Q: The target is a Fido domain-containing protein from Gammaproteobacteria: MNIISGSCFVLIPKAHAYFIAIHPFGDGNGRVGRALVMVQCLNARLMPPTFDGKNRAMYYATMEHAMAHGRYAPLIRLFYEATERA

The starting minibinder is: MPRKLTPEEKRLVEAIKKLNKKLGGKPIKVSSFSVRELSEELGMSYEAAEAVIENLLKLSPRDQIIFLGAVAMEFAGPEKALEVLERVEKEVSQ

Modelled complex:
């Protein structure tokens, strides 16, 4: 059953992009933002995504799309594809 | 494309900056946080609370405070977030 997880697949990536776009603390926002995503995913009983290797370029591209243009769908899809229930 | 912070967000950002200055690069005392306490106070699962502890142990002293404030704000709101930071501040003062 993924009903609760479905809303988290939308909310978590949007909140992540929002946090990074604000730049509230200068540098280091990426590290903290990704750590927050881990906590949020585990709380929703989702496997936290990793954005290394083959996913890294896609992560930065979709983040730029979200932050610069407010277009979140590619980032949401990336999080959905990178996240799984064990 | 930055936006304006809300008044609550501004207060939290300032409290984080003040505490970081007070700590002067010293790490927070992570052992003062228990998984049970975090789970109950912030309304998160045990697995999420364990991840909070794990990340606090790995983050730089500056990032620890930012992360802790952000987690508390996300899970329990701005007032709880300020309370958590105040607790850390009191422990450092002792």
């Amino acid at each position: 059953m993924n009903i609760i997880s479905g809303s988290c697949f939308v909310l978590i990536p949007k909140a992540h992009a929002y946090f990074i776009a604000i730049h509230p603390f200068g540098d280091g926002n990426g590290r903290v933002g990704r750590a927050l995503v881990m906590v949020q995913c585990l709380n929703a009983r989702l496997m936290p995504p990793t954005f290394d290797g083959k996913n890294r370029a896609m992560y930065y591209a979709t983040m730029e799309h979200a932050m610069a243009h407010g277009r979140y769908a590619p980032l949401i899809r990336l999080f959905y594809e990178a996240t799984e229930r064990a | 494309m930055p936006r304006k912070l809300t008044p609550e967000e501004k207060r939290l950002v300032e409290a984080i900056k003040k505490l970081n200055k007070k700590l002067g690069g010293k790490p927070i005392k992570v052992s003062s946080f228990s998984v049970r306490e975090l789970s109950e106070e912030l309304g998160m699962s045990y697995e999420a609370a364990e991840a909070v502890i794990e990340n606090l142990l790995k983050l730089s002293p500056r990032d620890q405070i930012i992360f802790l404030g952000a987690v508390a704000m996300e899970f329990a709101g701005p007032e709880k977030a300020l309370e958590v930071l105040e607790r850390v501040e009191k422990e450092v003062s002792q």

A: All structures and binding outcomes here are computer predictions, not measurements.

Q: The first mutant swaps binder Lys26 to Arg and Leu59 to Met, loop residues with no steady target contact. Would it bind any differently from its parent, the starting design?

A: Yes, more strongly in the prediction, so it becomes the parent. Met59 grazes target Ala35, while binder Asn55 loses its packing there. These small changes don't explain the gain.

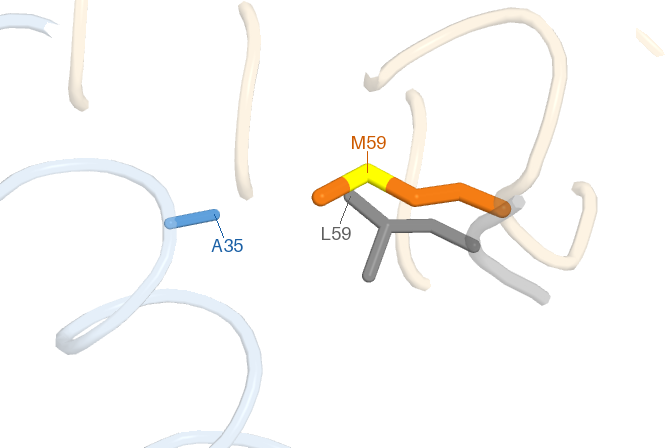
Leu59 to Met near target Ala35, with the old side chain gray, the new one orange and target residues blue. Here and below, any dashes link polar atoms that lie close in one sampled model; the text follows the consensus of the predictions, so the two can differ.

Q: Binder Leu5 rests on target Ile22, and Ala48 on target Asn43. In helix 4, Asp63 salt-bridges target Arg31, and Phe67 covers target Val32, Ala35 and Val39. Does swapping Leu5 to Lys, Ala48 to Thr, Asp63 to Leu and Phe67 to Ile tighten binding?

A: No, predicted binding is far weaker, with no reliable placement on the target. Losing both the charge pair and hydrophobic coverage may be responsible.

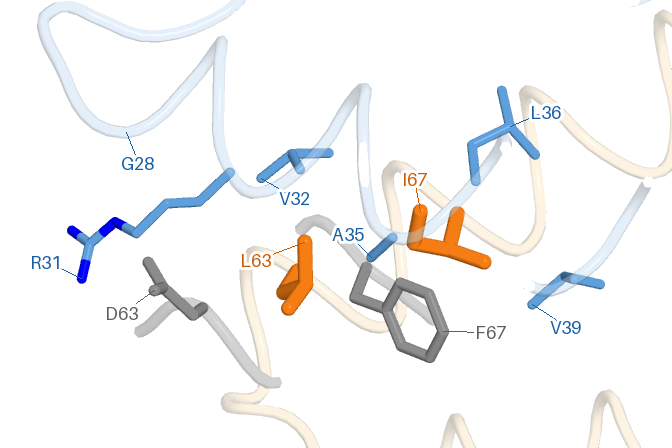
Phe67 to Ile and Asp63 to Leu beside target Arg31, Val32, Ala35 and Val39.

Q: Binder Glu9, in helix 1, grazes target Tyr18; helix 3's Ala48, Val52 and Asn55 meet target Asn43, Val39 and, lightly, Ala35 and Met38. Is the binder improved by Glu9 to Gln, Ala48 to Asp, Val52 to Leu and Asn55 to Val?

A: It appears not; predicted binding worsens. The binder docks differently, with Asp48 hydrogen-bonding to the target backbone at Gly26 and Asp27. Its original site may suit a charge poorly.

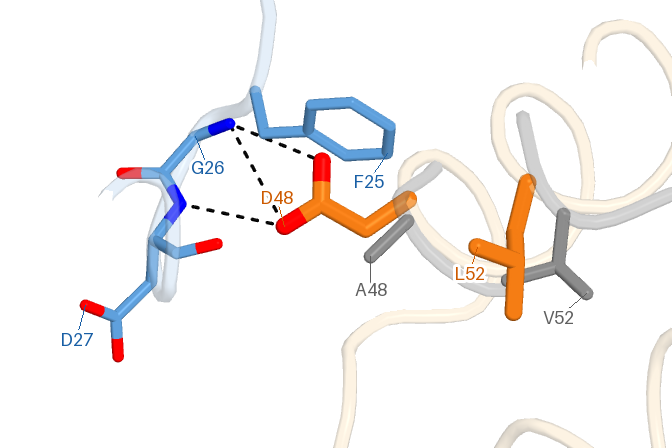
Ala48 to Asp and Val52 to Leu near target Phe25, Gly26 and Asp27, with the parent laid onto the new pose.

Q: Helix 4's Glu74 touches target Leu36 and hydrogen-bonds to target Gln40. Would Glu74 to Thr, with Ala48 to Asp and Asp63 to Glu opposite target Asn43 and Arg31, change binding?

A: Yes, it is predicted to be far weaker, and no credible complex emerges. Glutamate keeps position 63's charge but adds length, which may spoil the salt bridge; Asp48 is another suspect.

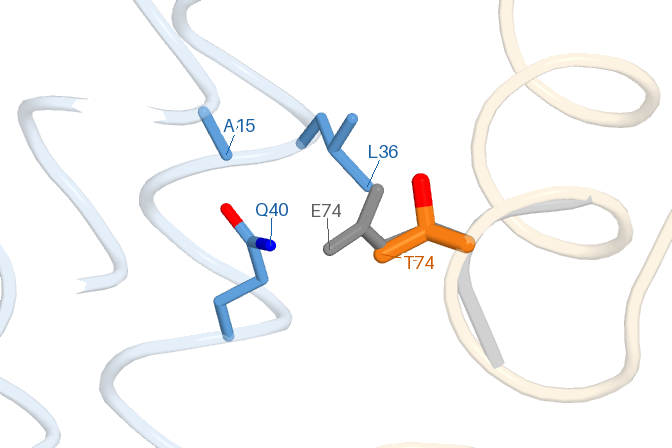
Glu74 to Thr near target Leu36 and Gln40, with the mutant laid onto the parent's pose.

Q: Along helix 4, Ile66 contacts target Phe25 and Val32, Phe67 target Val32, Ala35 and Val39, and Phe75 target Val39, Gln40 and Asn43. Does the mutant with Ile66 to Phe, Phe67 to Leu and Phe75 to His bind more tightly?

A: No, far less tightly in the model, which cannot place it confidently. A ring at 66 may crowd the interface, though no swap is isolated.

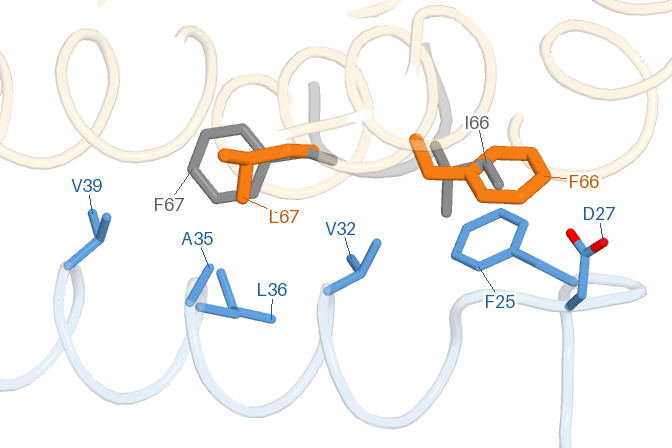
Ile66 to Phe and Phe67 to Leu beside target Phe25, Val32, Ala35 and Val39.

Q: Binder Phe67 and Phe75 both lean on target Val39. Is the binder improved by Phe67 to Asp and Phe75 to Met?

A: It appears not; predicted binding falls sharply, leaving no dependable pose. Burying aspartate against hydrophobic side chains is probably costly, since it sheds water without gaining a partner.

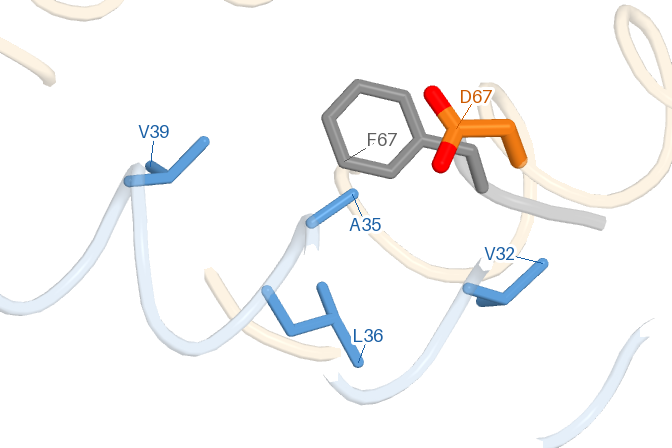
Phe67 to Asp facing target Val32, Ala35, Leu36 and Val39.

Q: Binder Arg3 hydrogen-bonds to target Tyr18, Ile16 touches target Phe25, Ser45's backbone bonds to target Asn43, and Met59 grazes target Ala35. Would Arg3 to Ile, Ile16 to Trp, Ser45 to Thr and Met59 to Tyr alter binding?

A: Yes, computed binding is much weaker. All four still make contact, but binder Val13 and Lys17 lose their hold on target Phe25. Bulky tryptophan may push helix 1 off that loop.

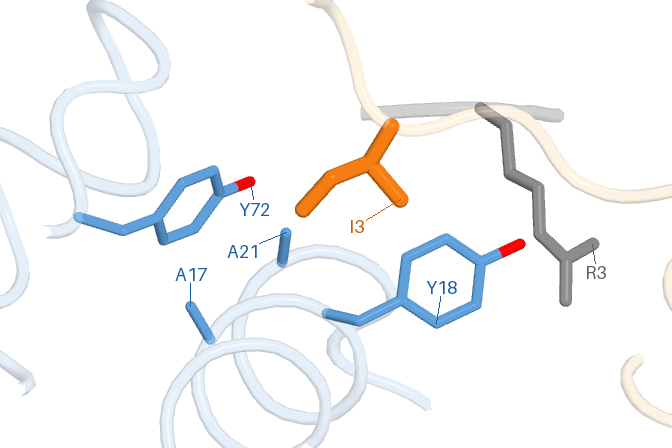
Arg3 to Ile beside target Tyr18 and Ala21.

Q: Binder Arg3 and Glu74 hydrogen-bond to target Tyr18 and Gln40, while binder Ile66 and Phe75 cover target Phe25 and Val39. Does a mutant with Arg3 to Lys, Ile66 to Gln, Glu74 to Thr and Phe75 to Arg bind more tightly?

A: Yes, it is predicted to, and it becomes the parent. Gln66 stays against target Phe25 and adds a hydrogen bond to target Asp27's backbone, while the other three make only glancing contacts. Glutamine plausibly suits this loop by serving both its ring and its polar backbone, but cannot take sole credit.

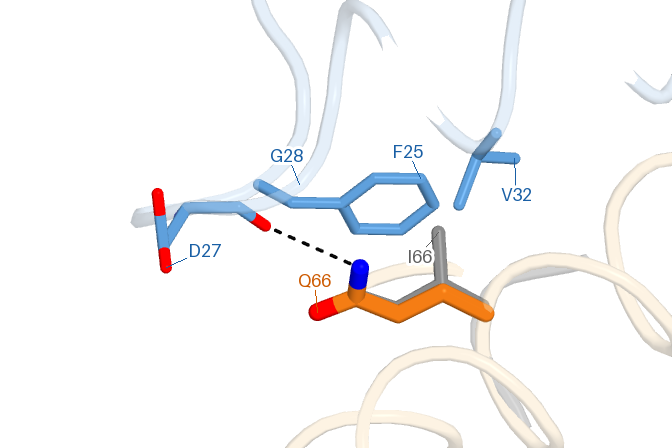
Ile66 to Gln among target Phe25, Asp27, Gly28 and Val32.

Q: Binder Ser45, Ala48 and, faintly, Arg75 all meet target Asn43. Is the binder improved by Ser45 to Ala, Ala48 to Leu and Arg75 to Pro?

A: It appears not; modelled binding is far worse, without a convincing pose. Proline may disrupt helix 4, and leucine may be too large at 48.

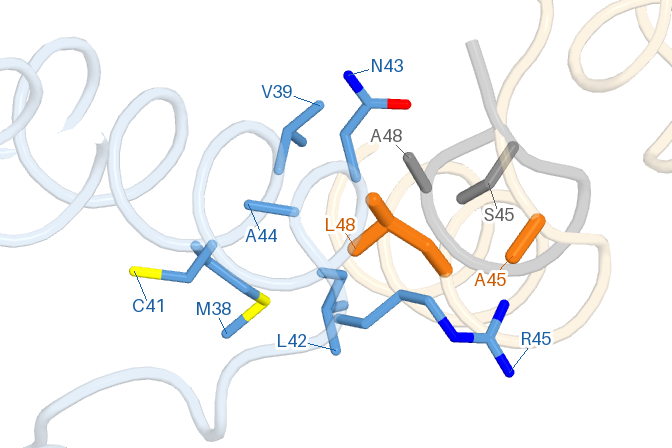
Ala48 to Leu and Ser45 to Ala near target Val39, Leu42 and Asn43, with the mutant laid onto the parent's pose.

Q: In helix 4, Phe67 covers target Val32, Ala35 and Val39, Ala70 just reaches target Val32 and Leu36, and Arg75 brushes target Asn43. Would Phe67 to Leu, Ala70 to Val and Arg75 to Phe change binding?

A: Yes, predicted binding strengthens, making this the parent. Leu67 keeps only target Ala35, but Val70 nestles against target Phe19, Phe25 and Val32, and the restored Phe75 covers target Val39, Gln40 and Asn43. Binder Lys17 also gains a hydrogen bond to target Pro24's backbone. Hydrophobic bulk seems better distributed along the helix.

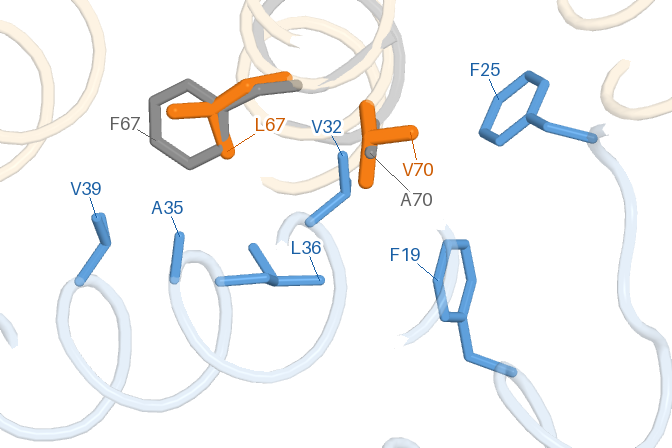
Phe67 to Leu and Ala70 to Val against target Phe19, Phe25, Val32 and Ala35.

Q: The binder's terminal Met1 lies on target Lys14 and Tyr18, and Ala48 on target Val39 and Asn43. Does swapping Met1 to Gln and Ala48 to Leu tighten binding?

A: No, computed binding is far looser. Gln1 lets go, Leu48 adds target Leu42, and the binder shifts, losing contacts through its Ser45, Ala51 and Asn55. Leucine probably wedges helix 3 away.

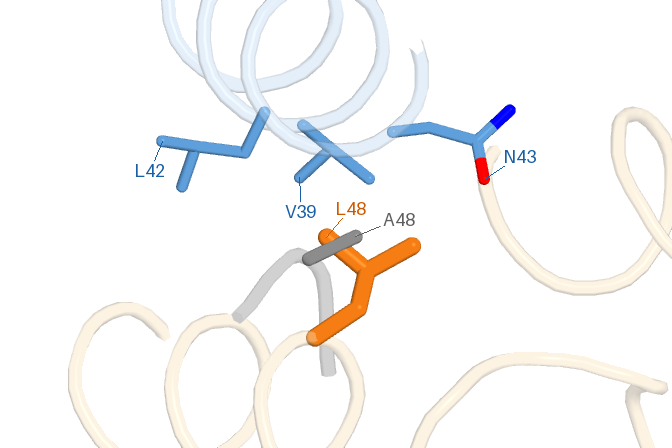
Ala48 to Leu against target Val39, Leu42 and Asn43.

Q: Binder Met1, Met44, Asp63 and Thr74 contact target Tyr18, Val39, Arg31 and Leu36, respectively. Is the binder improved by Met1 to Glu, Met44 to Tyr, Asp63 to Tyr and Thr74 to Val?

A: It appears not; predicted binding worsens greatly. The pose moves and none of the new residues holds a steady contact. Losing several anchors, including the salt bridge, is the likely cause.

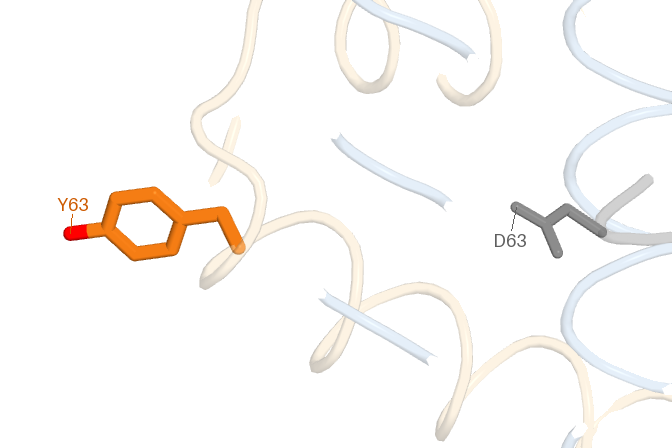
Asp63 to Tyr, with the parent laid onto the new pose and no target residue close enough to draw.

Q: Helix 1's Val13 sits against target Pro24 and Phe25, and binder Phe75 against target Val39, Gln40 and Asn43. Would Val13 to Ile and Phe75 to Tyr make a difference?

A: No, essentially none in predicted binding, so the parent stays. Ile13 keeps both contacts, and Tyr75 keeps target Val39 and Asn43. These conservative swaps apparently preserve enough packing.

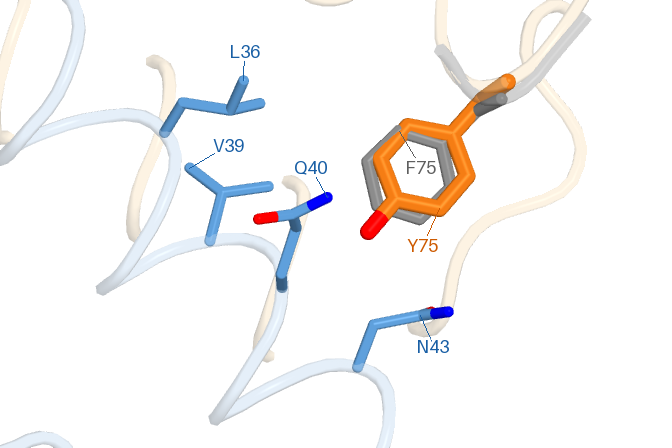
Phe75 to Tyr beside target Leu36, Val39, Gln40 and Asn43.

Q: Take Met1 to Leu, where the binder meets target Lys14 and Tyr18, and Val13 to Glu, where it meets target Pro24 and Phe25. Does that mutant bind more tightly?

A: No, far less tightly by prediction. Both new residues only skim the target, and binder Lys17 loses its hydrogen bond. Glutamate's charge probably suits the nonpolar proline and phenylalanine rings poorly.

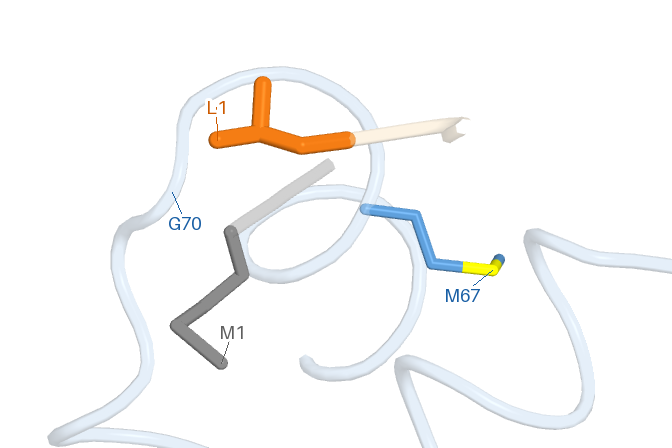
Met1 to Leu near target Met67 and Gly70, with the parent laid onto the new pose.

Q: Binder Ile16, Ala51, Asn55 and Asp63 engage target Phe25, Met38, Ala35 and Arg31, respectively. Is the binder improved by Ile16 to Ala, Ala51 to Leu, Asn55 to His and Asp63 to Gln?

A: It appears not; expected binding drops steeply. Leu51 and His55 touch more of the target, but Ala16 hardly reaches target Phe25 and the salt bridge disappears. The extra packing seemingly cannot repay those losses.

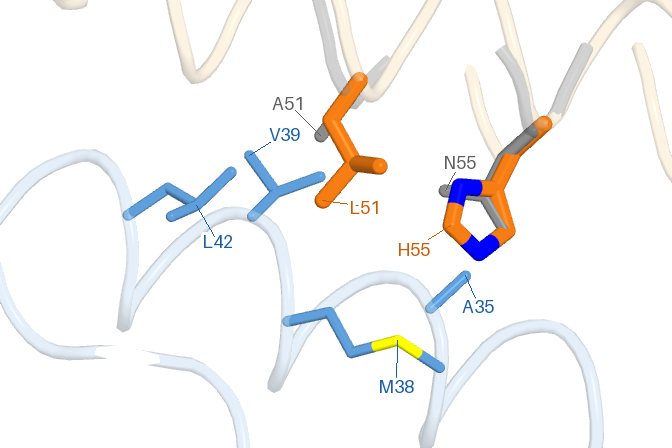
Ala51 to Leu and Asn55 to His against target Ala35, Met38, Val39 and Leu42.

Q: Binder Lys4, in a loop, brushes target Ile22, and helix 3's Glu47 brushes target Leu42. Would Lys4 to Arg and Glu47 to Gln affect binding?

A: No, it is predicted to be about the same, and the parent stays. Arg4 has no steady contact, and Gln47 still grazes target Leu42. Both positions look peripheral.

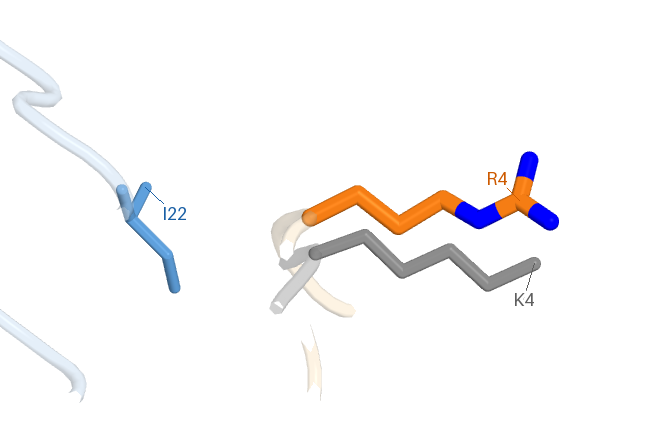
Lys4 to Arg near target Ile22.

Q: Binder Ala48 touches target Val39 and Asn43, Asp63 pairs with target Arg31, and Leu67 rests on target Ala35. Does swapping Ala48 to Asp, Asp63 to Glu and Leu67 to Phe give tighter binding?

A: No, modelled binding is far weaker. The binder adopts another pose, with Asp48 and Phe67 on target Phe25 and Glu63 unpartnered. The new acids may fit the original arrangement poorly.

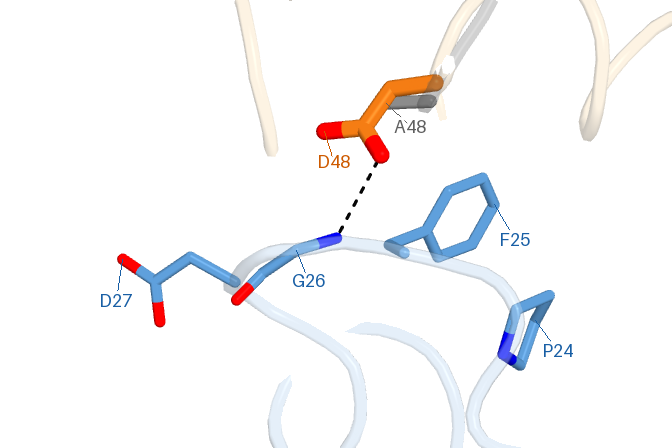
Ala48 to Asp near target Phe25 and Gly26, with the parent laid onto the new pose.

Q: Binder Lys3 skims target Ile22 and Met67. Is the binder improved by Lys3 to Arg, with Ala48 to Gly opposite target Val39 and Leu67 to Phe opposite target Ala35?

A: It appears not; predicted binding worsens. Arg3 hydrogen-bonds to target Tyr18 and Phe67 regains target Val32 and Val39, but binder Val13 and Lys17 lose target Pro24. Gly48 makes only faint contact, and its flexibility may loosen helix 3.

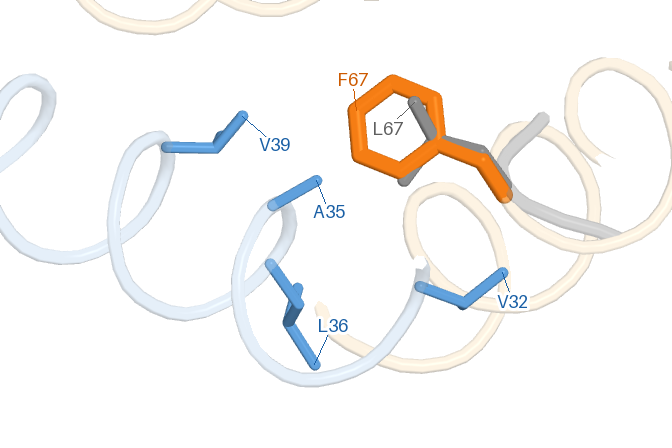
Leu67 to Phe against target Val32, Ala35, Leu36 and Val39.

Q: Binder Ala48 and Ala51 lie against target Val39 and Met38, and binder Gln66 bonds to target Asp27's backbone. Would Ala48 to Met, Ala51 to Leu and Gln66 to Lys change binding?

A: Yes, it is predicted to be much weaker, with no trustworthy pose. Larger residues may crowd helix 3's contact face, and lysine may not reproduce glutamine's hydrogen bond.

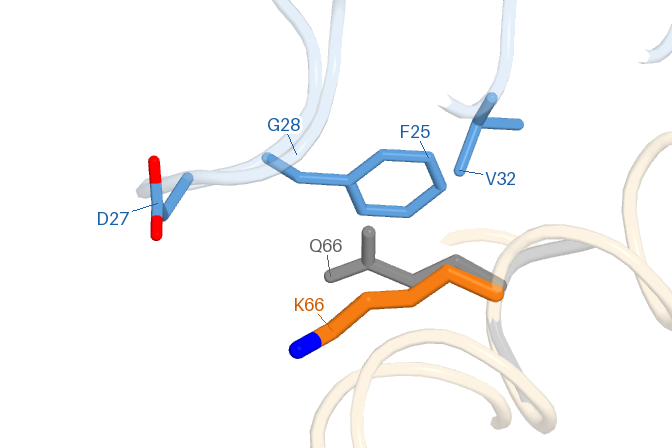
Gln66 to Lys near target Phe25 and Asp27, with the mutant laid onto the parent's pose.

Q: Which design comes out best?

A: The one carrying Arg3 to Lys, Lys26 to Arg, Leu59 to Met, Ile66 to Gln, Phe67 to Leu, Ala70 to Val and Glu74 to Thr. It is predicted to bind far better than the start, through a confidently modelled interface.

Its sequence is: MPKKLTPEEKRLVEAIKKLNKKLGGRPIKVSSFSVRELSEELGMSYEAAEAVIENLLKMSPRDQIQLLGVVAMTFAGPEKALEVLERVEKEVSQ

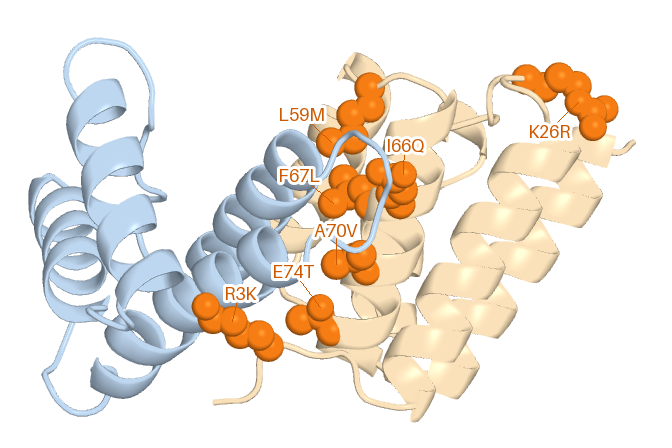
The final complex, with the target pale blue, the binder pale orange and side chains that differ from the start as orange spheres.

Q: What does this target want from a binder?

A: The predictions favor hydrophobic coverage of target Phe25 and the target helix from Val32 to Val39. The binder supplies it with aliphatic residues at 13, 16, 52, 67 and 70, methionine at 44 and an aromatic ring at 75. Alongside these, they favor polar anchors: binder Asp63 paired with target Arg31, and binder Gln66 and Lys17 bonded to the target loop's backbone.

They also favor alanine at binder positions 48 and 51, where helix 3 lies close to the target. Every mutant that replaces Ala48 or Asp63 fares worse, though always with other swaps present, so individual blame is an inference. The changes to avoid appear to be extra bulk at 16 or 48, acids at 13, 48 or 67, and giving up the salt bridge.